# Shaping a nanobody interface on a bacterial antibiotic biosynthesis monooxygenase

The chemical problem at this site was one of mixed character. On this bacterial antibiotic biosynthesis monooxygenase, a helical stretch combined acidic, greasy and aromatic side chains, while the neighbouring strand placed basic residues around an isoleucine. A nanobody (VHH) had to cover the nonpolar patches while accommodating charges of both signs.

Target sequence: MQLVLLVEFLVRPGFAERFGELVRANARTSIEQEDGCQRFDVLVEPQESRRFILYEIYDDEAAFDLHLHSPHYHSFATAIDGQIEERSIRKLGFYAAPDKRREIDRQSS

Starting nanobody: EVQLVESGGGVVQPGGSLRLSCVASRITSSSLLMAWYRQTPGNQRDWLATITRLGRTLYADSVKGRFTVSRDNAKNTVYLQMNSLRPEDTALYYCRDEFLGYWGQGTLVTVSS

Predicted starting complex, target first:
Amino acid sequence: MQLVLLVEFLVRPGFAERFGELVRANARTSIEQEDGCQRFDVLVEPQESRRFILYEIYDDEAAFDLHLHSPHYHSFATAIDGQIEERSIRKLGFYAAPDKRREIDRQSS
Amino acid sequence: EVQLVESGGGVVQPGGSLRLSCVASRITSSSLLMAWYRQTPGNQRDWLATITRLGRTLYADSVKGRFTVSRDNAKNTVYLQMNSLRPEDTALYYCRDEFLGYWGQGTLVTVSS
Repeated sequence: MQLVLLVEFLVRPGFAERFGELVRANARTSIEQEDGCQRFDVLVEPQESRRFILYEIYDDEAAFDLHLHSPHYHSFATAIDGQIEERSIRKLGFYAAPDKRREIDRQSS
Repeated sequence: EVQLVESGGGVVQPGGSLRLSCVASRITSSSLLMAWYRQTPGNQRDWLATITRLGRTLYADSVKGRFTVSRDNAKNTVYLQMNSLRPEDTALYYCRDEFLGYWGQGTLVTVSS
């Protein structure tokens, strides 16, 4: 069963631009290099540019465990150390996940 | 809320061994990424070792081969086995939930002849 994560960061004043650069690089590398990382969206709260939410999908817990062991995660974690006011994580699983492309394809057939 | 409690510190002679424990309590359901650090007076905390929930480890070069991090997920406990201790290993040792950023209060290790 896929592992879905919602990870939240509230970064220190003045760090948001740098955090955005770092987290985007981590997200890109994770998608490119980790077979088990299927999605890594970086979201920002419209009314609070210091609050980021990461929407991540891994094949399973082992895939996420490998992500946390990776050099690119370690580099990210080191670079943000001391710059985060609040952070949290929620582990979720899909209850339902309709996909617009798949729904359109089903209707065409 | 996560609460981390280190134990197992003490006084030991050079060449000796100690095993530190870090127990995570309360809301920490998994402790996804745990680390050990140490600190001497007037200095920043130095990273020593990291362990993932499934047991993958990384070590600082300064302790590789002498220190071993391990965990028992059923007990919510992470361990640091310290062998071949030297006077330079004298420090306050902390565990940390590395993913969430929570620190324990530390346990003192003194290596003295």

All structures and binding outcomes here were computed, and none was measured. Numbering runs sequentially along each chain rather than following an antibody scheme. Every substitution was in the nanobody, and each trial was built on and compared with the current lead, initially the starting design.

At the outset, the binder's CDR2 lay along the target helix from Glu61 to His69. Its CDR1 touched target Phe64, Tyr73 and Ile89, and its CDR3 reached target Asp81 and Arg87.

## CDR2 and the helix around target Asp65

Trial 1, L54R+F99L+G101N, was predicted to impair binding severely. Binder Leu54 had rested against target Glu61, Ala62 and Asp65, with a backbone hydrogen bond to Asp65. Binder Phe99 had covered target Val7, Leu68, Tyr73 and Ile89, while Gly101 only grazed target Arg87. The variant could not be placed reliably, leaving the cause unresolved.

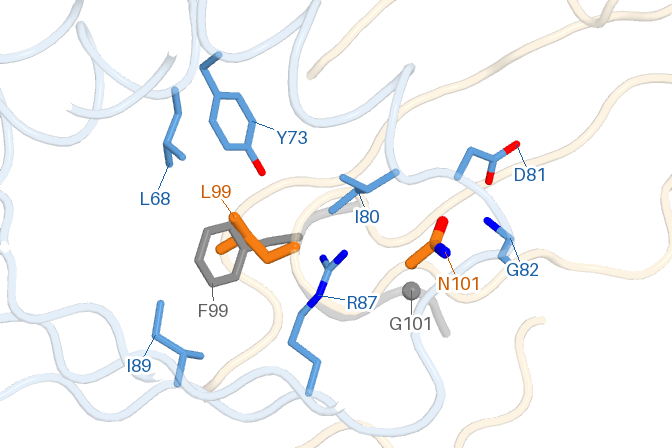
F99L and G101N near target Leu68, Tyr73, Asp81, Arg87 and Ile89, with old side chains gray, new ones orange and target residues blue. Throughout, dashed lines are the polar contacts of just the one model drawn; the text follows the consensus of the predictions, so the two can differ.

Trial 2, S29F+R53K, scored level with the current lead and was not kept. Binder Lys53 reproduced the arginine's salt bridge to target Glu61 and backbone hydrogen bond to Asp65, though it sat near the like charge of target Lys91. Binder Leu54 lost touch with Glu61, and position 29 had no lasting contact before or after. Either basic residue apparently served at 53.

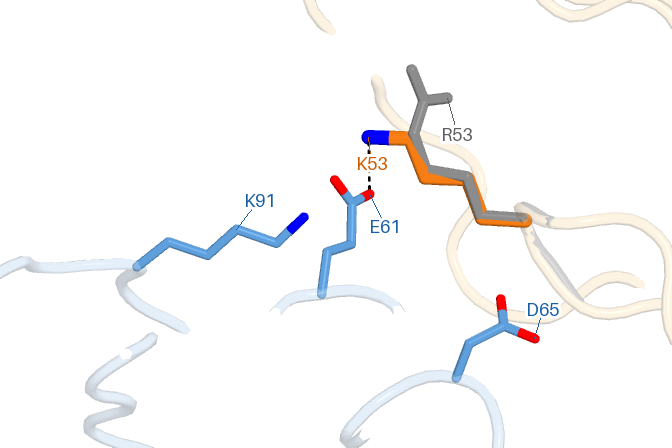
R53K with target Glu61, Asp65 and Lys91.

With L54V+T57S+L100H in trial 3, the modelled interface deteriorated sharply. Besides shortening Leu54, this altered binder Thr57, whose backbone had bonded to target His69, and Leu100, which had brushed target Arg87 and Ser88. No dependable binding geometry emerged, although the two CDR2 changes looked conservative.

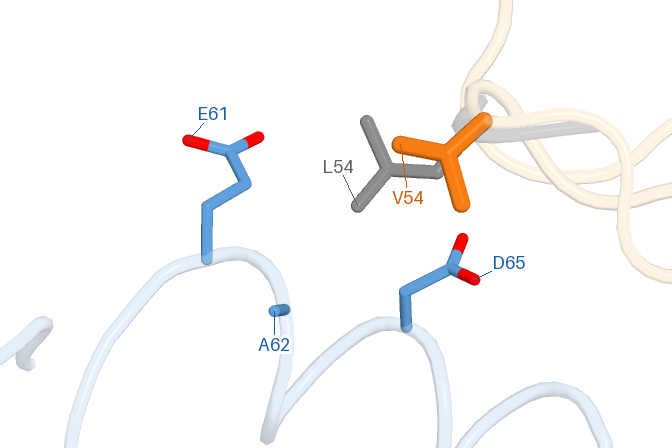
L54V beside target Glu61, Ala62 and Asp65.

Trial 4, T52G+R53Q+L100F, was expected to be a weaker binder. Binder Thr52 had hydrogen-bonded to target Asp65 and nestled against Leu68 and His69, whereas glycine hardly reached the helix. Gln53 traded the Glu61 salt bridge for a hydrogen bond to target Lys91. Backbone bonds from binder Leu54 and Thr57 vanished, as did Phe99's contact with target Tyr73. New contacts, from Phe100 to target Arg87 and from Arg56's backbone to target His69, seemed too little to offset a loosened CDR2.

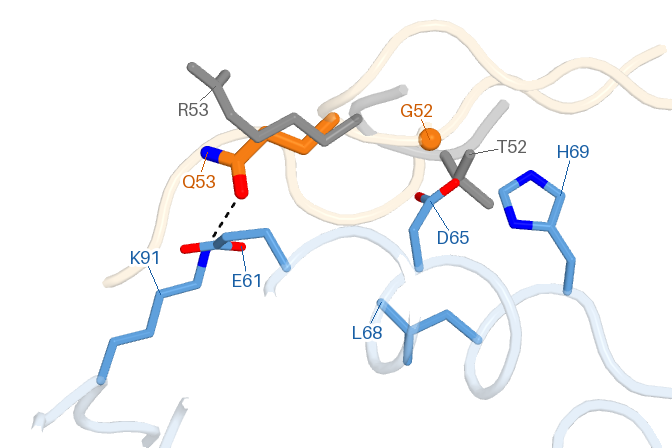
T52G and R53Q with target Glu61, Asp65, Leu68, His69 and Lys91.

Trial 5, L58N+F99L, left predicted binding about the same and was set aside. At binder position 58, a nonpolar contact with target His69 became a hydrogen bond to its backbone. Leu99 kept target Leu68 and Ile89 but gave up Val7, Tyr73 and the backbone bond to Arg87, which binder Glu98 now made. Binder Leu32 and Leu54 slipped off target Ile89 and Glu61, respectively. The ring at 99 looked dispensable, suggesting that F99L alone had not caused the drop in trial 1.

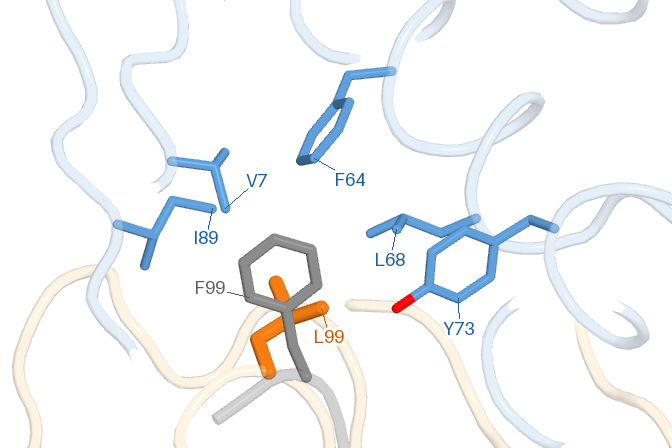
F99L among target Val7, Phe64, Leu68, Tyr73 and Ile89.

Trial 6, T52W+L54H+R96H, scored far below the current lead, and its position on the target was uncertain. Tryptophan may have been too bulky for the space Thr52 occupied against the helix. However, the binder also lost Leu54 and the arginine that had paired with target Asp81, a role that a mostly neutral histidine would fill poorly.

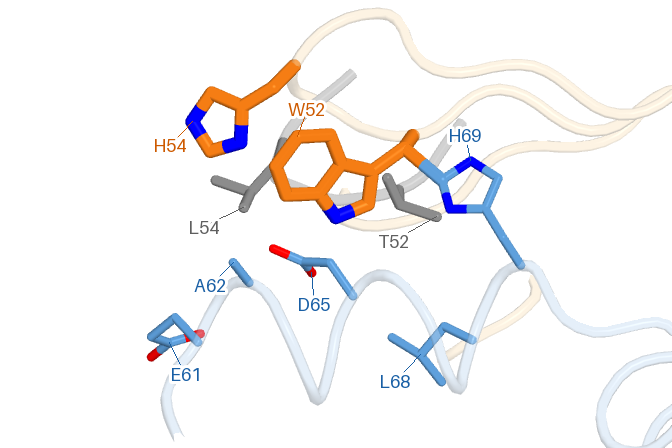
T52W and L54H against target Glu61, Ala62, Asp65, Leu68 and His69.

Trial 7, L33N+R56K+L100F, was expected to be a much weaker binder. Binder Leu33 had leaned on target Tyr73, and Arg56 had formed a salt bridge with target Asp65 while lying across Leu66 and His69. Asparagine is a poor substitute for a greasy contact, and lysine lacks arginine's flat guanidinium group. Either might have mattered, but there was no trustworthy complex to inspect.

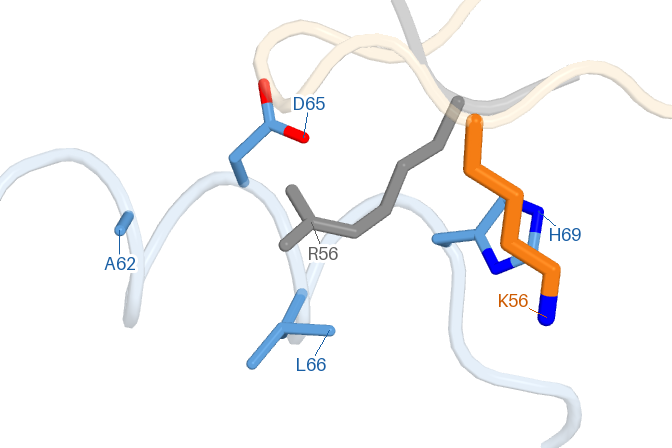
R56K, with the variant laid onto the earlier design's pose, near target Ala62, Asp65, Leu66 and His69.

In trial 8, L54Y+T57R+L100Y was predicted to impair binding greatly. The local contacts did not explain this: binder Tyr54 kept those of the leucine, Arg57 kept the backbone bond to target His69, and Tyr100 remained peripheral. Elsewhere, binder Leu32 left target Ile89, and Phe99 left target Leu68 and Tyr73. The bulkier residues may have shifted how the whole nanobody sat.

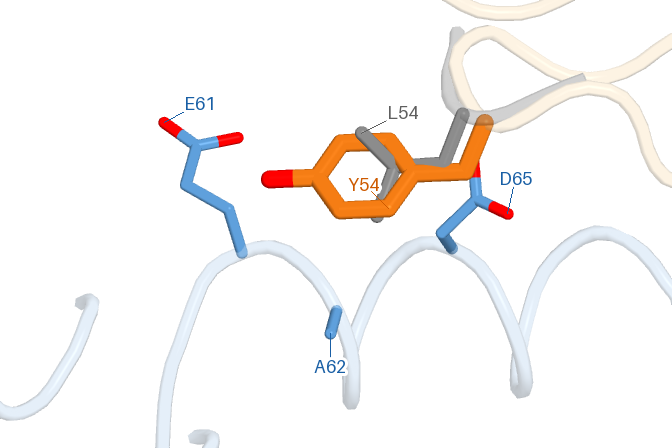
L54Y beside target Glu61, Ala62 and Asp65.

## CDR3, CDR1 and the patch around target Ile89

Trial 9, S29F+F99V, produced no clear change in the modelled interface and was not retained. Binder Val99 held target Ile89 and the backbone bond to Arg87, but no longer reached Val7, Leu68 or Tyr73. Phe29 settled on Ile89, where serine had made no lasting contact. Again, a smaller aliphatic residue seemed acceptable at 99.

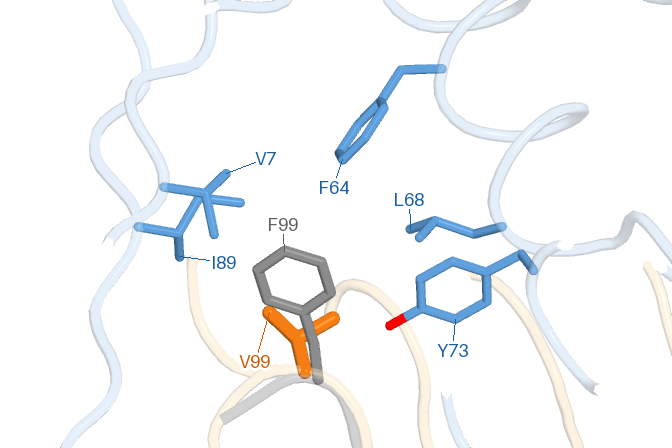
F99V with target Val7, Phe64, Leu68, Tyr73 and Ile89.

Trial 10, E98I+F99V, was predicted to improve binding and became the current lead. Binder Glu98 had only skimmed target Arg87, and Ile98 lightly touched Tyr73 and Ala77 as well. Val99 retained target Leu68, Ile89 and the Arg87 backbone bond, while binder Thr50 gained contact with target His74. Removing a poorly paired charge near a nonpolar surface may have helped, though neither substitution was tested alone.

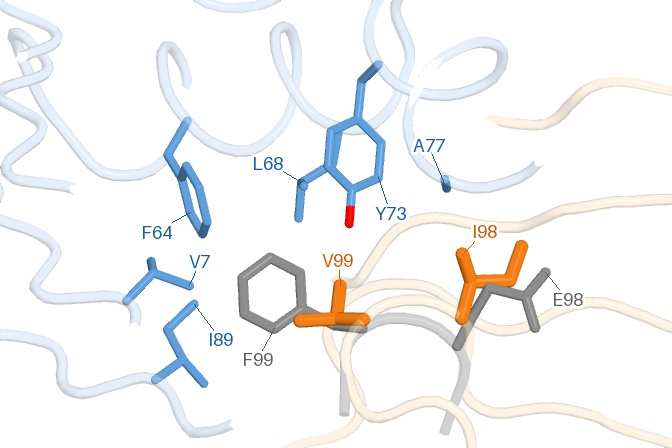
E98I and F99V among target Val7, Phe64, Leu68, Tyr73, Ala77 and Ile89.

Trial 11, T28R+S29F, scored about even with the current lead. Binder Phe29 gained contacts with target Ile89 and Lys91, whereas Arg28, like the threonine before it, found no steady partner. The added coverage brought no evident benefit, and the pair was dropped.

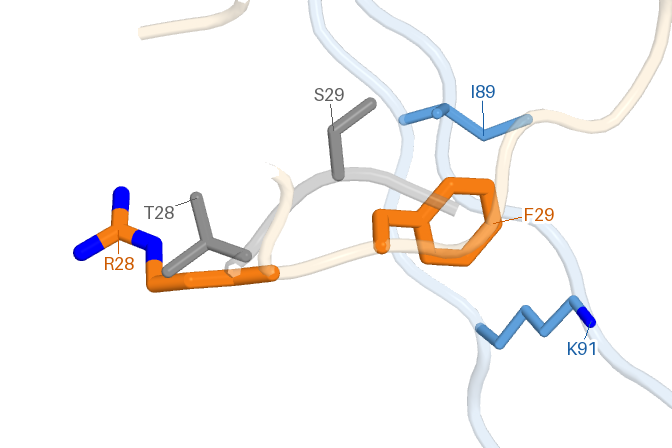
T28R and S29F near target Ile89 and Lys91.

For S29F+S30G in trial 12, predicted binding was essentially unchanged, so the current lead stayed. Binder Phe29 again lay against target Ile89 and Lys91, and position 30 had no persistent contact as serine or glycine. This edge of CDR1 appeared tolerant but contributed little.

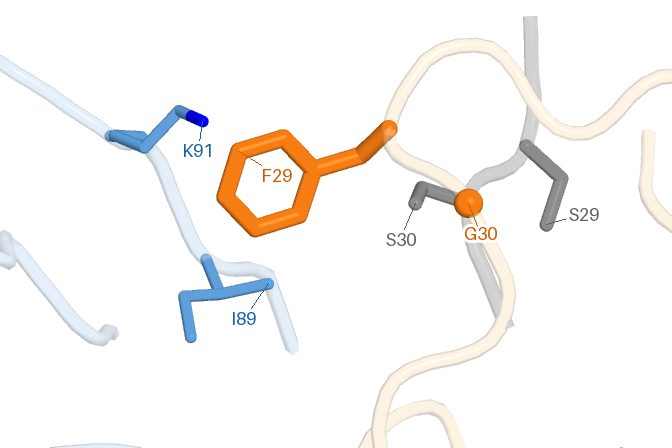
S29F and S30G near target Ile89 and Lys91, with the old binder laid onto the new pose.

## The helical face from target Glu61 to His74

Trial 13, L54D+L58I, scored far below the current lead and gave no reliable docking arrangement. Binder Asp54 would have put a negative charge beside target Glu61 and Asp65, so repulsion was plausible, although neutral replacements for Leu54 had also accompanied large losses. The effect of altering binder Leu58, which had touched target His69 and His74, could not be separated.

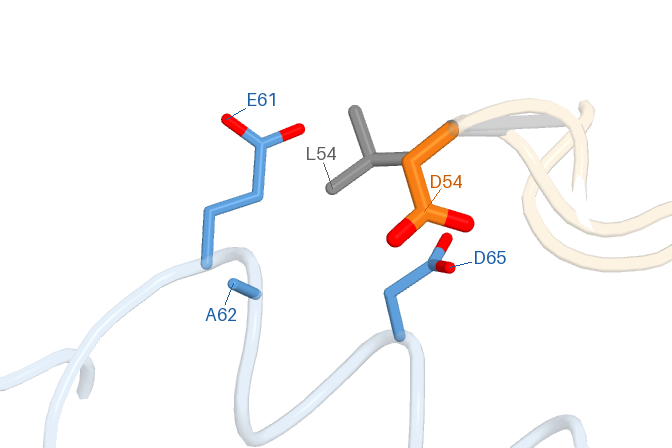
L54D, with the variant laid onto the earlier design's pose, beside target Glu61, Ala62 and Asp65.

The modelled interface deteriorated badly with T50Y+R53N+L54H in trial 14. Binder Thr50 had contacted target His74, and the backbones of Arg53 and Leu54 had bonded to target Asp65. Adding bulk, removing a positive charge and replacing the leucine may together have unsettled CDR2, but the complex was too uncertain to show how.

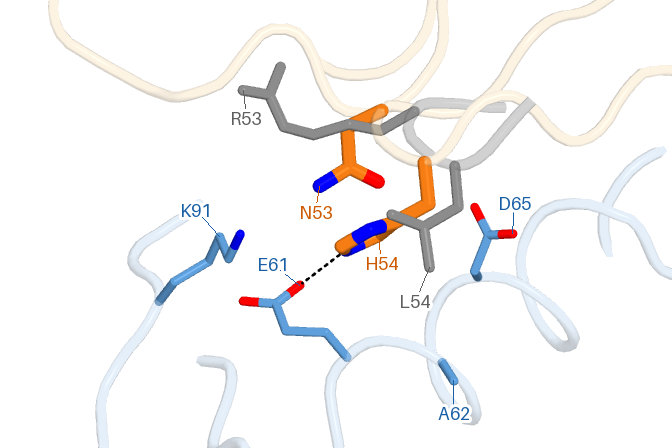
R53N and L54H with target Glu61, Ala62, Asp65 and Lys91.

Trial 15, L32Q+L58R+I98M, was expected to be a stronger binder and became the current lead. Binder Gln32 kept target Phe64 but released Ile89. Arg58 exchanged leucine's contacts with target His69 and His74 for a hydrogen bond to the His69 backbone and contact with Pro71. Met98 made a backbone hydrogen bond with target Tyr73, which isoleucine had only grazed. Binder Trp47 replaced Thr50 against target His74, and Arg96 nestled against target Asp81. The new hydrogen bonds may have helped, but no single substitution could be credited.

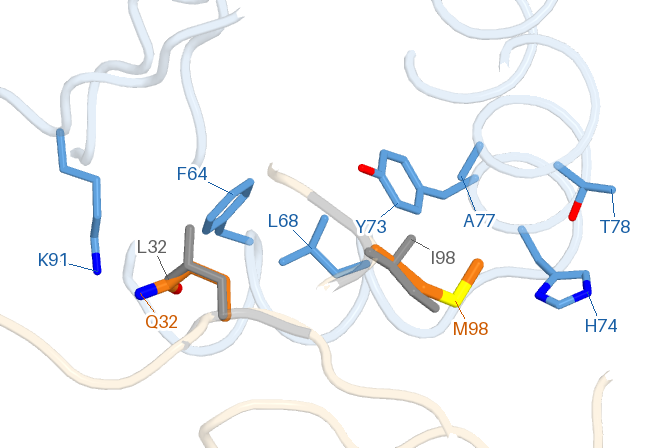
L32Q and I98M with target Phe64, Leu68, Tyr73, His74, Ala77, Thr78 and Lys91.

## The acidic residues: target Glu61, Asp65 and Asp81

Trial 16, L33F+R53L+R96S, was predicted to impair binding heavily. Binder Phe33 preserved leucine's contacts with target Leu68 and Tyr73, though Gln32 lost target Phe64. Leu53 kept the backbone bond to target Asp65 but could not pair with Glu61, and Ser96 lost hold of target Asp81. The missing salt bridges were the likeliest cause, even though both arginines had sat near positive target residues, Lys91 and Arg87.

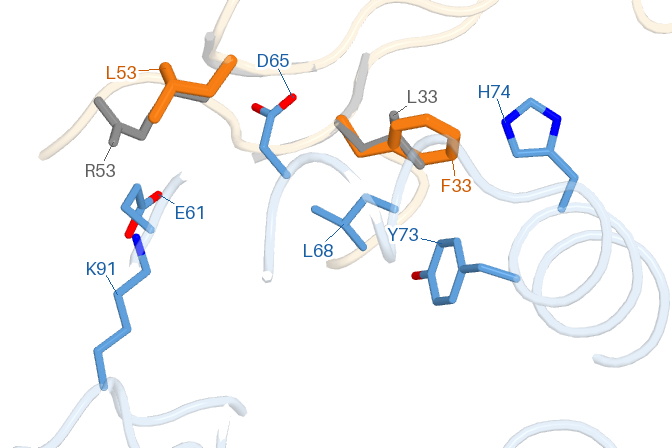
L33F and R53L among target Glu61, Asp65, Leu68, Tyr73, His74 and Lys91.

Trial 17, L54S+R56Y+M98S, scored far below the current lead. Binder Ser54 added a hydrogen bond to target Asp65 but left Ala62, and Tyr56 still covered target Leu66 and His69 without the Asp65 salt bridge. Ser98's backbone bond went to target Arg87 instead of Tyr73. Binder Thr52 took over target Leu68 from Leu33, Thr57 lost its bond to target His69, and Arg96 sat less snugly on target Asp81. A neutral hydrogen bond apparently could not offset the lost charge pair and nonpolar contacts.

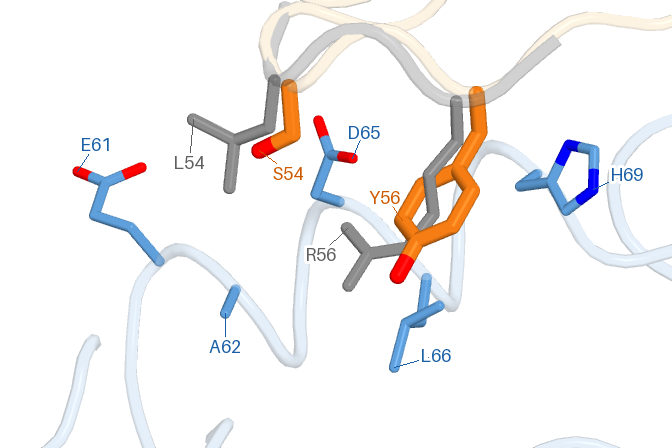
L54S and R56Y against target Glu61, Ala62, Asp65, Leu66 and His69.

## What this target wants from a binder

The best design came from trial 15 and carried L32Q+L58R+E98M+F99V relative to the start. It was expected to be a much stronger binder than the starting nanobody, and its interface was modelled with confidence.

Final nanobody: EVQLVESGGGVVQPGGSLRLSCVASRITSSSQLMAWYRQTPGNQRDWLATITRLGRTRYADSVKGRFTVSRDNAKNTVYLQMNSLRPEDTALYYCRDMVLGYWGQGTLVTVSS

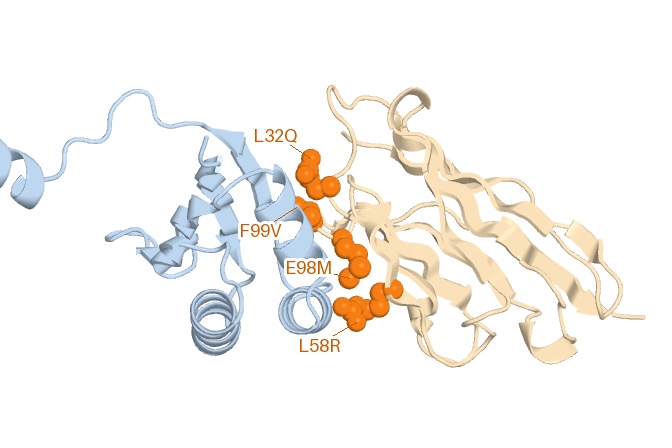
The whole final complex, with the target pale blue, the binder pale orange and side chains that differ from the start as orange spheres.

The predictions favored positive binder side chains facing the target's acids: arginine or lysine at 53 for Glu61, Arg56 for Asp65 and Arg96 for Asp81. They also favored keeping binder Thr52, Leu54 and Thr57 against the helix, with their hydrogen bonds to target Asp65 and His69. Every variant that replaced Leu54 scored far lower, although each carried other substitutions too.

Around target Leu68, Tyr73 and Ile89, the models favored nonpolar binder residues, with Leu33, methionine or isoleucine at 98, and no need for more than valine at 99. Binder Arg58 suited the exposed backbone of target His69, while Gln32 and Trp47 covered target Phe64 and His74.

The predictions argued against removing the salt bridges, placing an acid at binder position 54, or making position 52 much larger or smaller. Changes at binder positions 28 to 30 offered no predicted gain.